# Antibody variants against a Polyangiales peptidylprolyl isomerase

The target is a peptidylprolyl isomerase from Polyangiales: MADAKRQRHPDEPAKITAKHILVKYAGAKKAPESVTRTREEGCLRAQEARSKLEQGASFADVVSEYSEEPGAKSREGSVGTIQRSDVVPQFADAAFELKPGEVSHVVETDYGFHVIMRTE

The starting antibody Fv, numbered sequentially along each chain: VH: QVQLLESGGKLVKPGGSLRLSCAASGFTFSKYVMIWIRQAPGKGLEWISYINAKGNRKIYADSLMGRFTISRDNAKNSLYLQMNSLRTEDTAVYYCARDGTEDYGYGDVNIQLAHWGQGTLVTVSS VL: DIVMTQSPLSLPVTPGEPASISCRSSQSLKGELYKFNLEWYLQKPGQSPQLLIYLAQFRASGVPDRFSGSGSGTDFTLKISRVEAEDAGVYYCMQSRQFPLTFGGGTKVEIK

All complexes here are computed models, and the binding outcomes are predictions drawn from them, not measurements.

## VH T101→I

Will VH T101→I let the binder engage the target more strongly? Yes, more strongly, the prediction says. Both threonine and isoleucine at this CDR-H3 position only graze target P70 and G71, so the contacts do not explain the gain. This variant becomes the template, the design on which further changes are made.

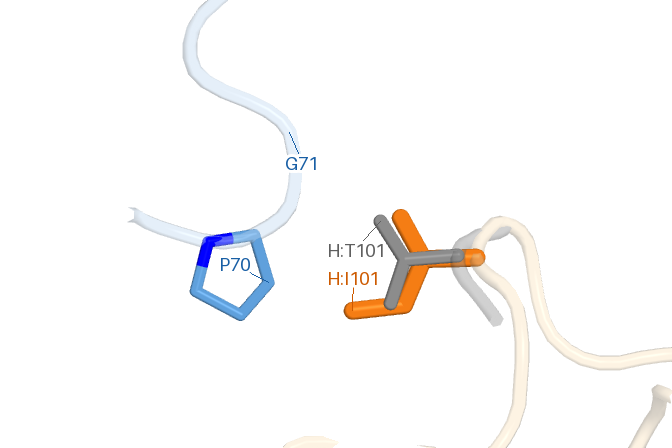
VH T101→I near target P70 and G71, with the old side chain gray, the new one orange and target residues blue. These views use one predicted model apiece and draw its polar contacts as dashes; only those that persist from model to model count as bonds in the text.

## VL L33→Q and Q57→N

Is VL L33→Q with Q57→N a gain or a loss for predicted binding? Seemingly a large loss. In CDR-L1, leucine lies against target Y111 and H114, while glutamine keeps only Y111. In CDR-L2, the shorter asparagine loses target G80 and a hydrogen bond to the T81 backbone. Either lost hydrophobic packing or lost reach could be responsible.

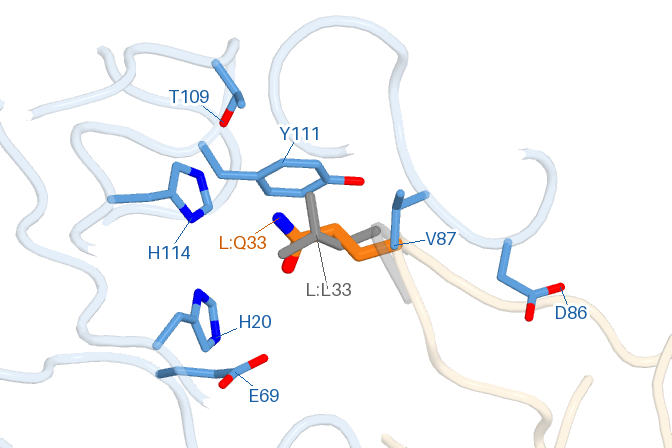
VL L33→Q among target H20, Y111 and H114.

## VL K35→P and L38→V

Does modelled binding drop with VL K35→P and L38→V? Yes, it drops steeply. Proline trades the lysine's salt bridge to target E69 for contact with V79, and VL K30 loses its hydrogen bond to the target D86 backbone. VL position 38 has no lasting target contact either way, though both changes might reshape CDR-L1.

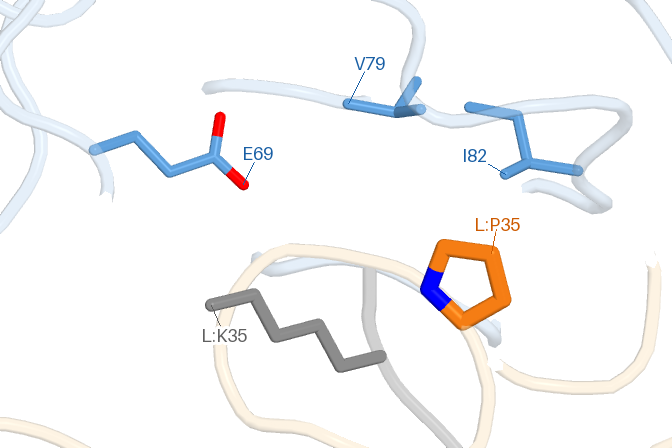
VL K35→P beside target E69, V79 and I82.

## VL Y34→K

How is predicted binding affected by VL Y34→K? Very negatively. This CDR-L1 tyrosine hydrogen-bonds to target E69 and R75 and rests against E69 and V79. The variant cannot be placed reliably on the target, so its contacts are unknown, but a flexible, charged chain is probably a poor substitute for the ring.

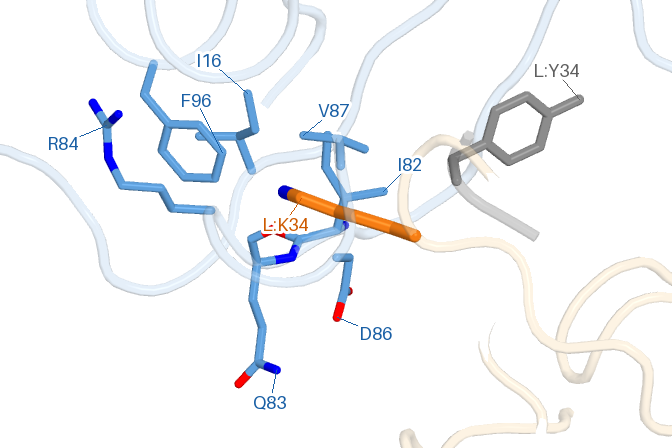
VL Y34→K, laid onto the template's pose, with target I82, D86 and V87.

## VH Y104→D and VL Y34→W

Would VH Y104→D with VL Y34→W disrupt binding? No, computed binding looks undisturbed. Tryptophan keeps the hydrogen bond to target E69 and the contact with V79, and leans on R75 instead of bonding to it. In CDR-H3, aspartate largely gives up the tyrosine's contact with target P70. The changes may be neutral or may cancel, and the template stays.

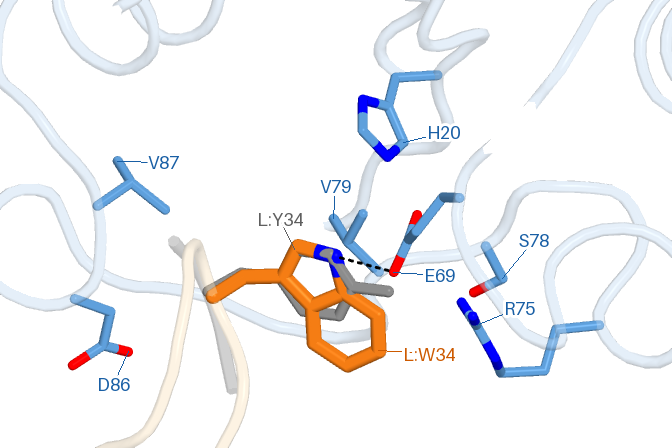
VL Y34→W with target E69, R75 and V79.

## VH Y106→A and VL F58→I

Which word fits predicted binding after VH Y106→A and VL F58→I, stronger or weaker? Weaker. The CDR-L2 phenylalanine spans target R75, S78, V79 and G80, whereas isoleucine reaches only R75. In CDR-H3, alanine hardly meets target K30, where tyrosine rests. Both changes shrink the contact surface, so either may matter.

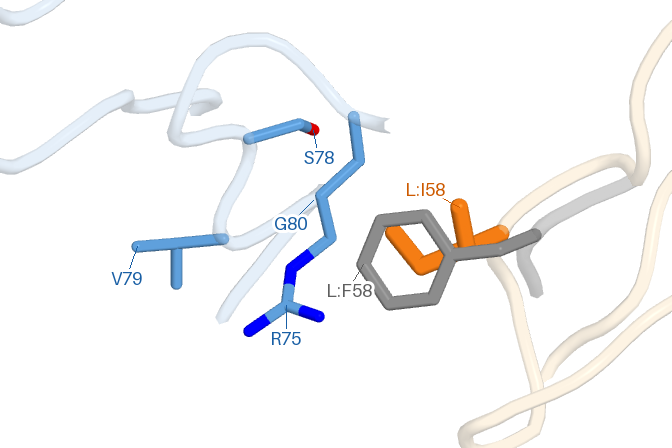
VL F58→I facing target R75, S78, V79 and G80.

## VL F58→Y

Will VL F58→Y make the binder hold the target more strongly? No, far less strongly in the model. Tyrosine keeps target R75 and hydrogen-bonds to the S78 and V79 backbone, but the close packing along S78 to G80 disappears. VL Q57 also loses target G80. The added hydroxyl probably displaces the ring, at a cost the new bonds do not repay.

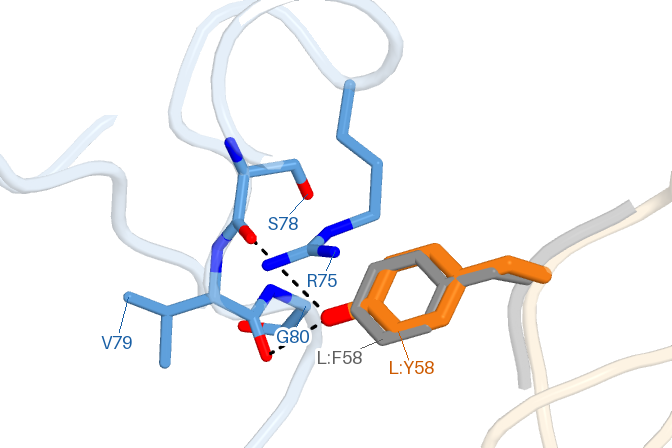
VL F58→Y against target R75, S78, V79 and G80.

## VH Y106→R and VL Y34→L

Is VH Y106→R with VL Y34→L a gain or a loss? Seemingly a heavy loss of predicted binding. Leucine finds target H20, V87 and F91 and keeps V79, but cannot make tyrosine's hydrogen bonds to E69 and R75. Arginine only skims target K30, whose positive charge may repel it. The two effects cannot be separated.

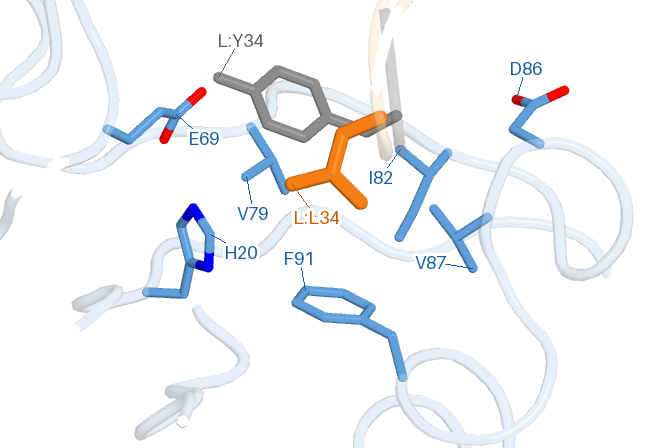
VL Y34→L among target H20, V79, V87 and F91.

## VL E32→D and F36→R

Judge VL E32→D with F36→R: does binding drop? No, it is predicted to climb. Aspartate shifts the glutamate's salt bridge from target K29 to K30 and retains the hydrogen bond to Y111. Where phenylalanine simply touches target D86, arginine adds a salt bridge to it and a hydrogen bond to the T81 backbone. Better charge pairing plausibly helps, and both CDR-L1 changes enter the template.

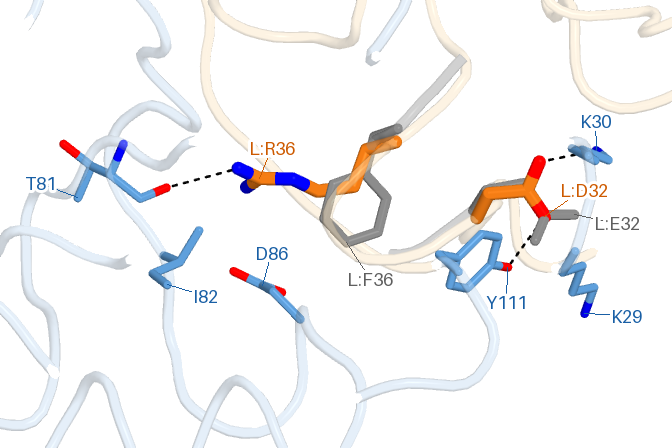
VL E32→D and F36→R with target K29, K30, T81, D86 and Y111.

## VL Y54→R and Q57→R

How do VL Y54→R and Q57→R affect modelled binding? Negatively. The framework tyrosine lies against target R75, while its replacement makes no stable contact, perhaps through charge repulsion. VL R57 preserves the hydrogen bonds to the target V79 and T81 backbone but loses G80. VL R36 also loses its bond to target T81.

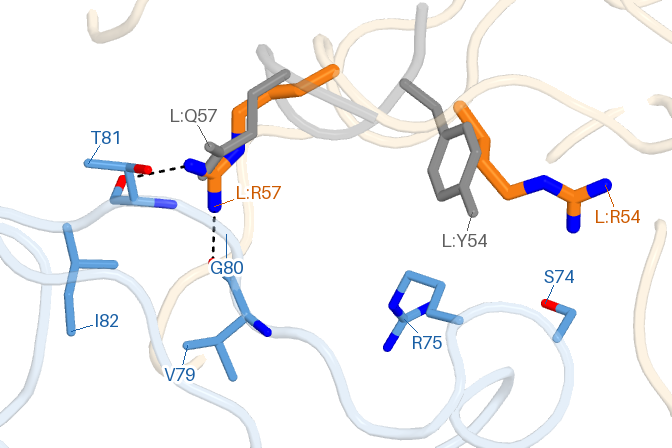
VL Y54→R and Q57→R near target R75, V79, G80 and T81.

## VH Y106→W and VL Q57→T

Would VH Y106→W with VL Q57→T disrupt binding? Yes, predicted binding suffers. Tryptophan covers target K30, P32 and P70 but lacks tyrosine's hydrogen bond to the A31 backbone. Threonine, apparently too short, loses glutamine's hold on target V79, G80 and T81.

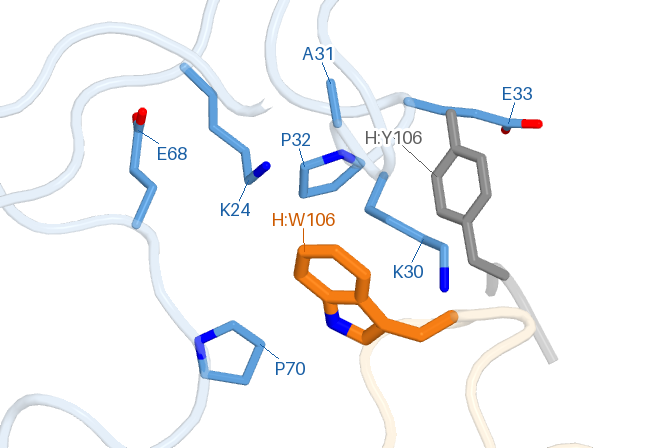
VH Y106→W beside target K30, A31, P32 and P70.

## VL D32→Y and L33→I

Is computed binding stronger or weaker with VL D32→Y and L33→I? Weaker. Tyrosine still touches target K30 and Y111, but without aspartate's salt bridge and hydrogen bond. Isoleucine stays against target F91, Y111 and H114 yet loses V88, including a bond between backbones. Its branching near the main chain may shift the loop.

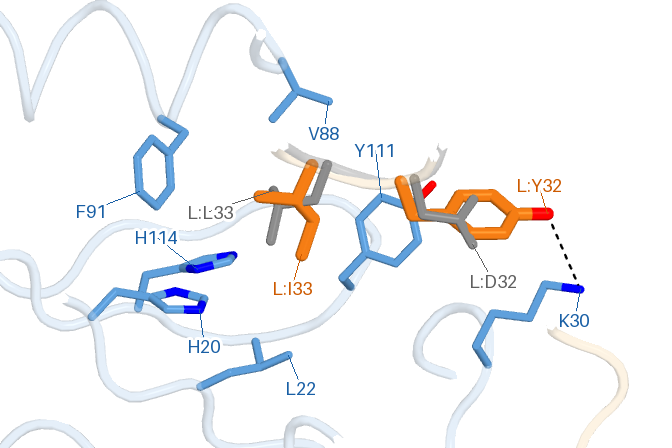
VL D32→Y and L33→I with target K30, V88, F91, Y111 and H114.

## VL K30→R and F58→W

Will VL K30→R and F58→W strengthen engagement? No, it is predicted to weaken greatly. In CDR-L1, arginine bonds to the backbone of target V87 instead of S85. Tryptophan meets the same residues as phenylalanine. However, VL L33 loses its backbone bond to target V88 and VL Q57 loses target G80, suggesting that added bulk disturbs neighbours.

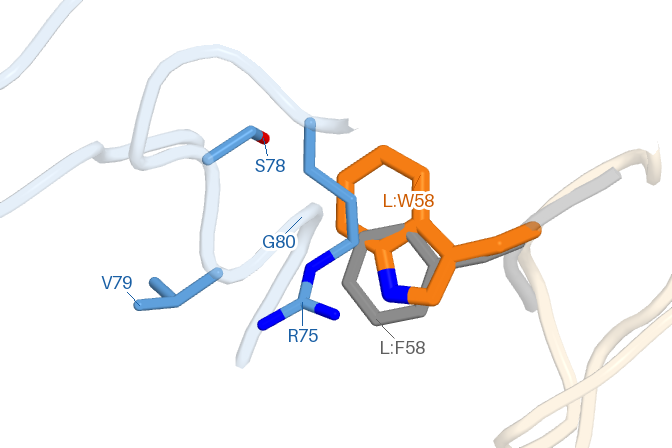
VL F58→W over target R75, S78, V79 and G80.

## VH Y106→E and VL Q57→Y

Do VH Y106→E and VL Q57→Y bring a gain or a loss in modelled binding? Seemingly a loss. Despite its complementary charge, glutamate only brushes target K30 and loses A31. VL Y57 rests on target T81 without glutamine's hydrogen bonds to the backbone there.

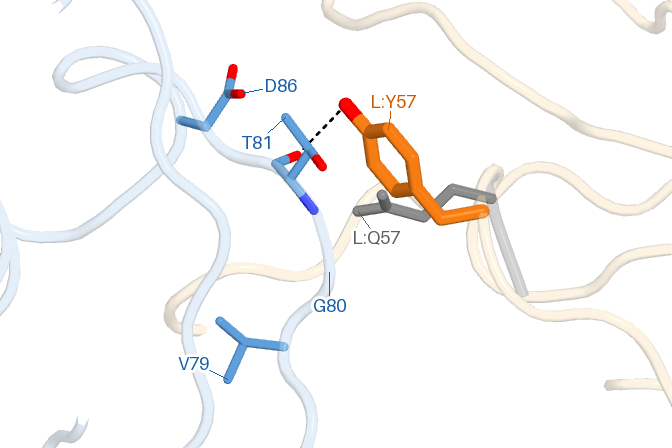
VL Q57→Y near target V79, G80, T81 and D86.

## VL Y34→W and R36→Q

Does binding drop with VL Y34→W and R36→Q? No, it climbs in the prediction. Tryptophan again bonds to target E69 and spreads across E69, R75 and V79. Glutamine gives up arginine's salt bridge to target D86 and bond to T81, while framework VL S72 gains a hydrogen bond to target D86. VL K35 loses its salt bridge to target E69.

The broader ring and new bond may outweigh these losses, though neither change is tested alone. Both join the template.

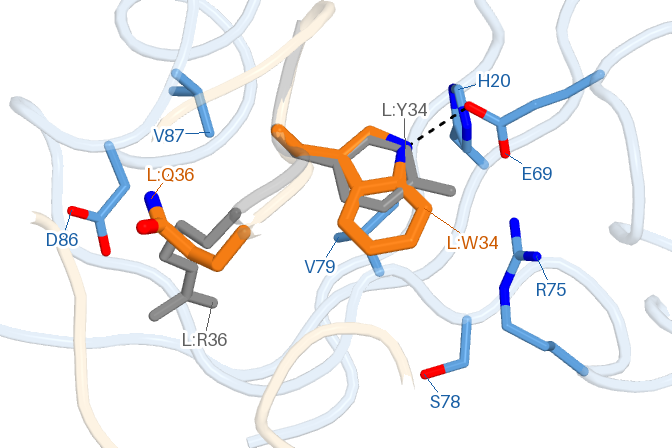
VL Y34→W and R36→Q with target E69, R75, V79 and D86.

## VH G107→D and VL Q36→K

How is predicted binding affected by VH G107→D and VL Q36→K? It isn't, really. Lysine restores the salt bridge to target D86 and the bond to the T81 backbone, but VL S72 releases target D86. In CDR-H3, aspartate grazes target K30 where glycine has no contact, while VH D108 loses its packing there. The exchanges appear to balance, and the template stays.

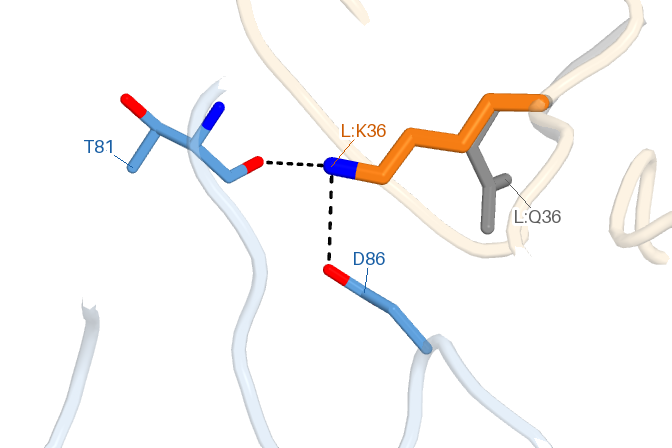
VL Q36→K beside target T81 and D86.

## VH T101→I with VL E32→D, Y34→W and F36→Q

The best design carries these changes and is predicted to bind far better than the start, with a confidently modelled interface: VH: QVQLLESGGKLVKPGGSLRLSCAASGFTFSKYVMIWIRQAPGKGLEWISYINAKGNRKIYADSLMGRFTISRDNAKNSLYLQMNSLRTEDTAVYYCARDGIEDYGYGDVNIQLAHWGQGTLVTVSS VL: DIVMTQSPLSLPVTPGEPASISCRSSQSLKGDLWKQNLEWYLQKPGQSPQLLIYLAQFRASGVPDRFSGSGSGTDFTLKISRVEAEDAGVYYCMQSRQFPLTFGGGTKVEIK

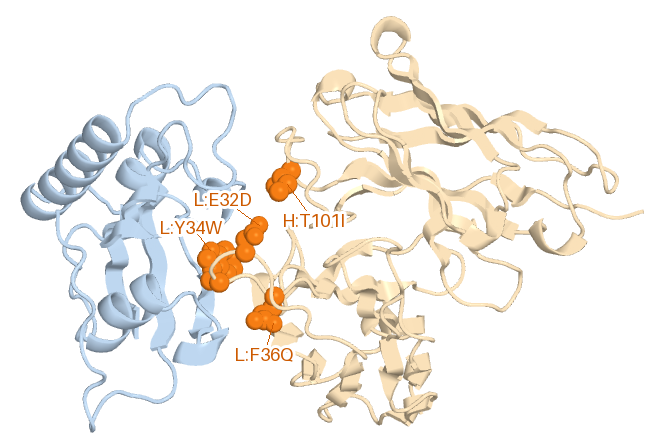
The final complex, with the target pale blue, the binder pale orange and side chains that differ from the start as orange spheres.

The predictions favor an interface carried mainly by VL. In CDR-L1, they favor a short acid at 32 for target K30 and Y111, leucine at 33 for target V88, Y111 and H114, and a hydrogen-bonding aromatic at 34 for target E69, R75 and V79. VL position 36 accepts glutamine or a positive side chain, so a salt bridge to target D86 appears optional.

Along target R75 to T81, they favor VL Y54 and F58 for packing and VL Q57 for reaching the backbone. In VH, they favor I101 beside target P70 and Y106 against target K30 and A31.

The clearest changes to avoid are VL Y34→K and F58→Y, each very costly alone in the models. Replacing VL L33, K35, Y54 or Q57, or VH Y106, also looks unfavorable, although that evidence comes only from paired changes.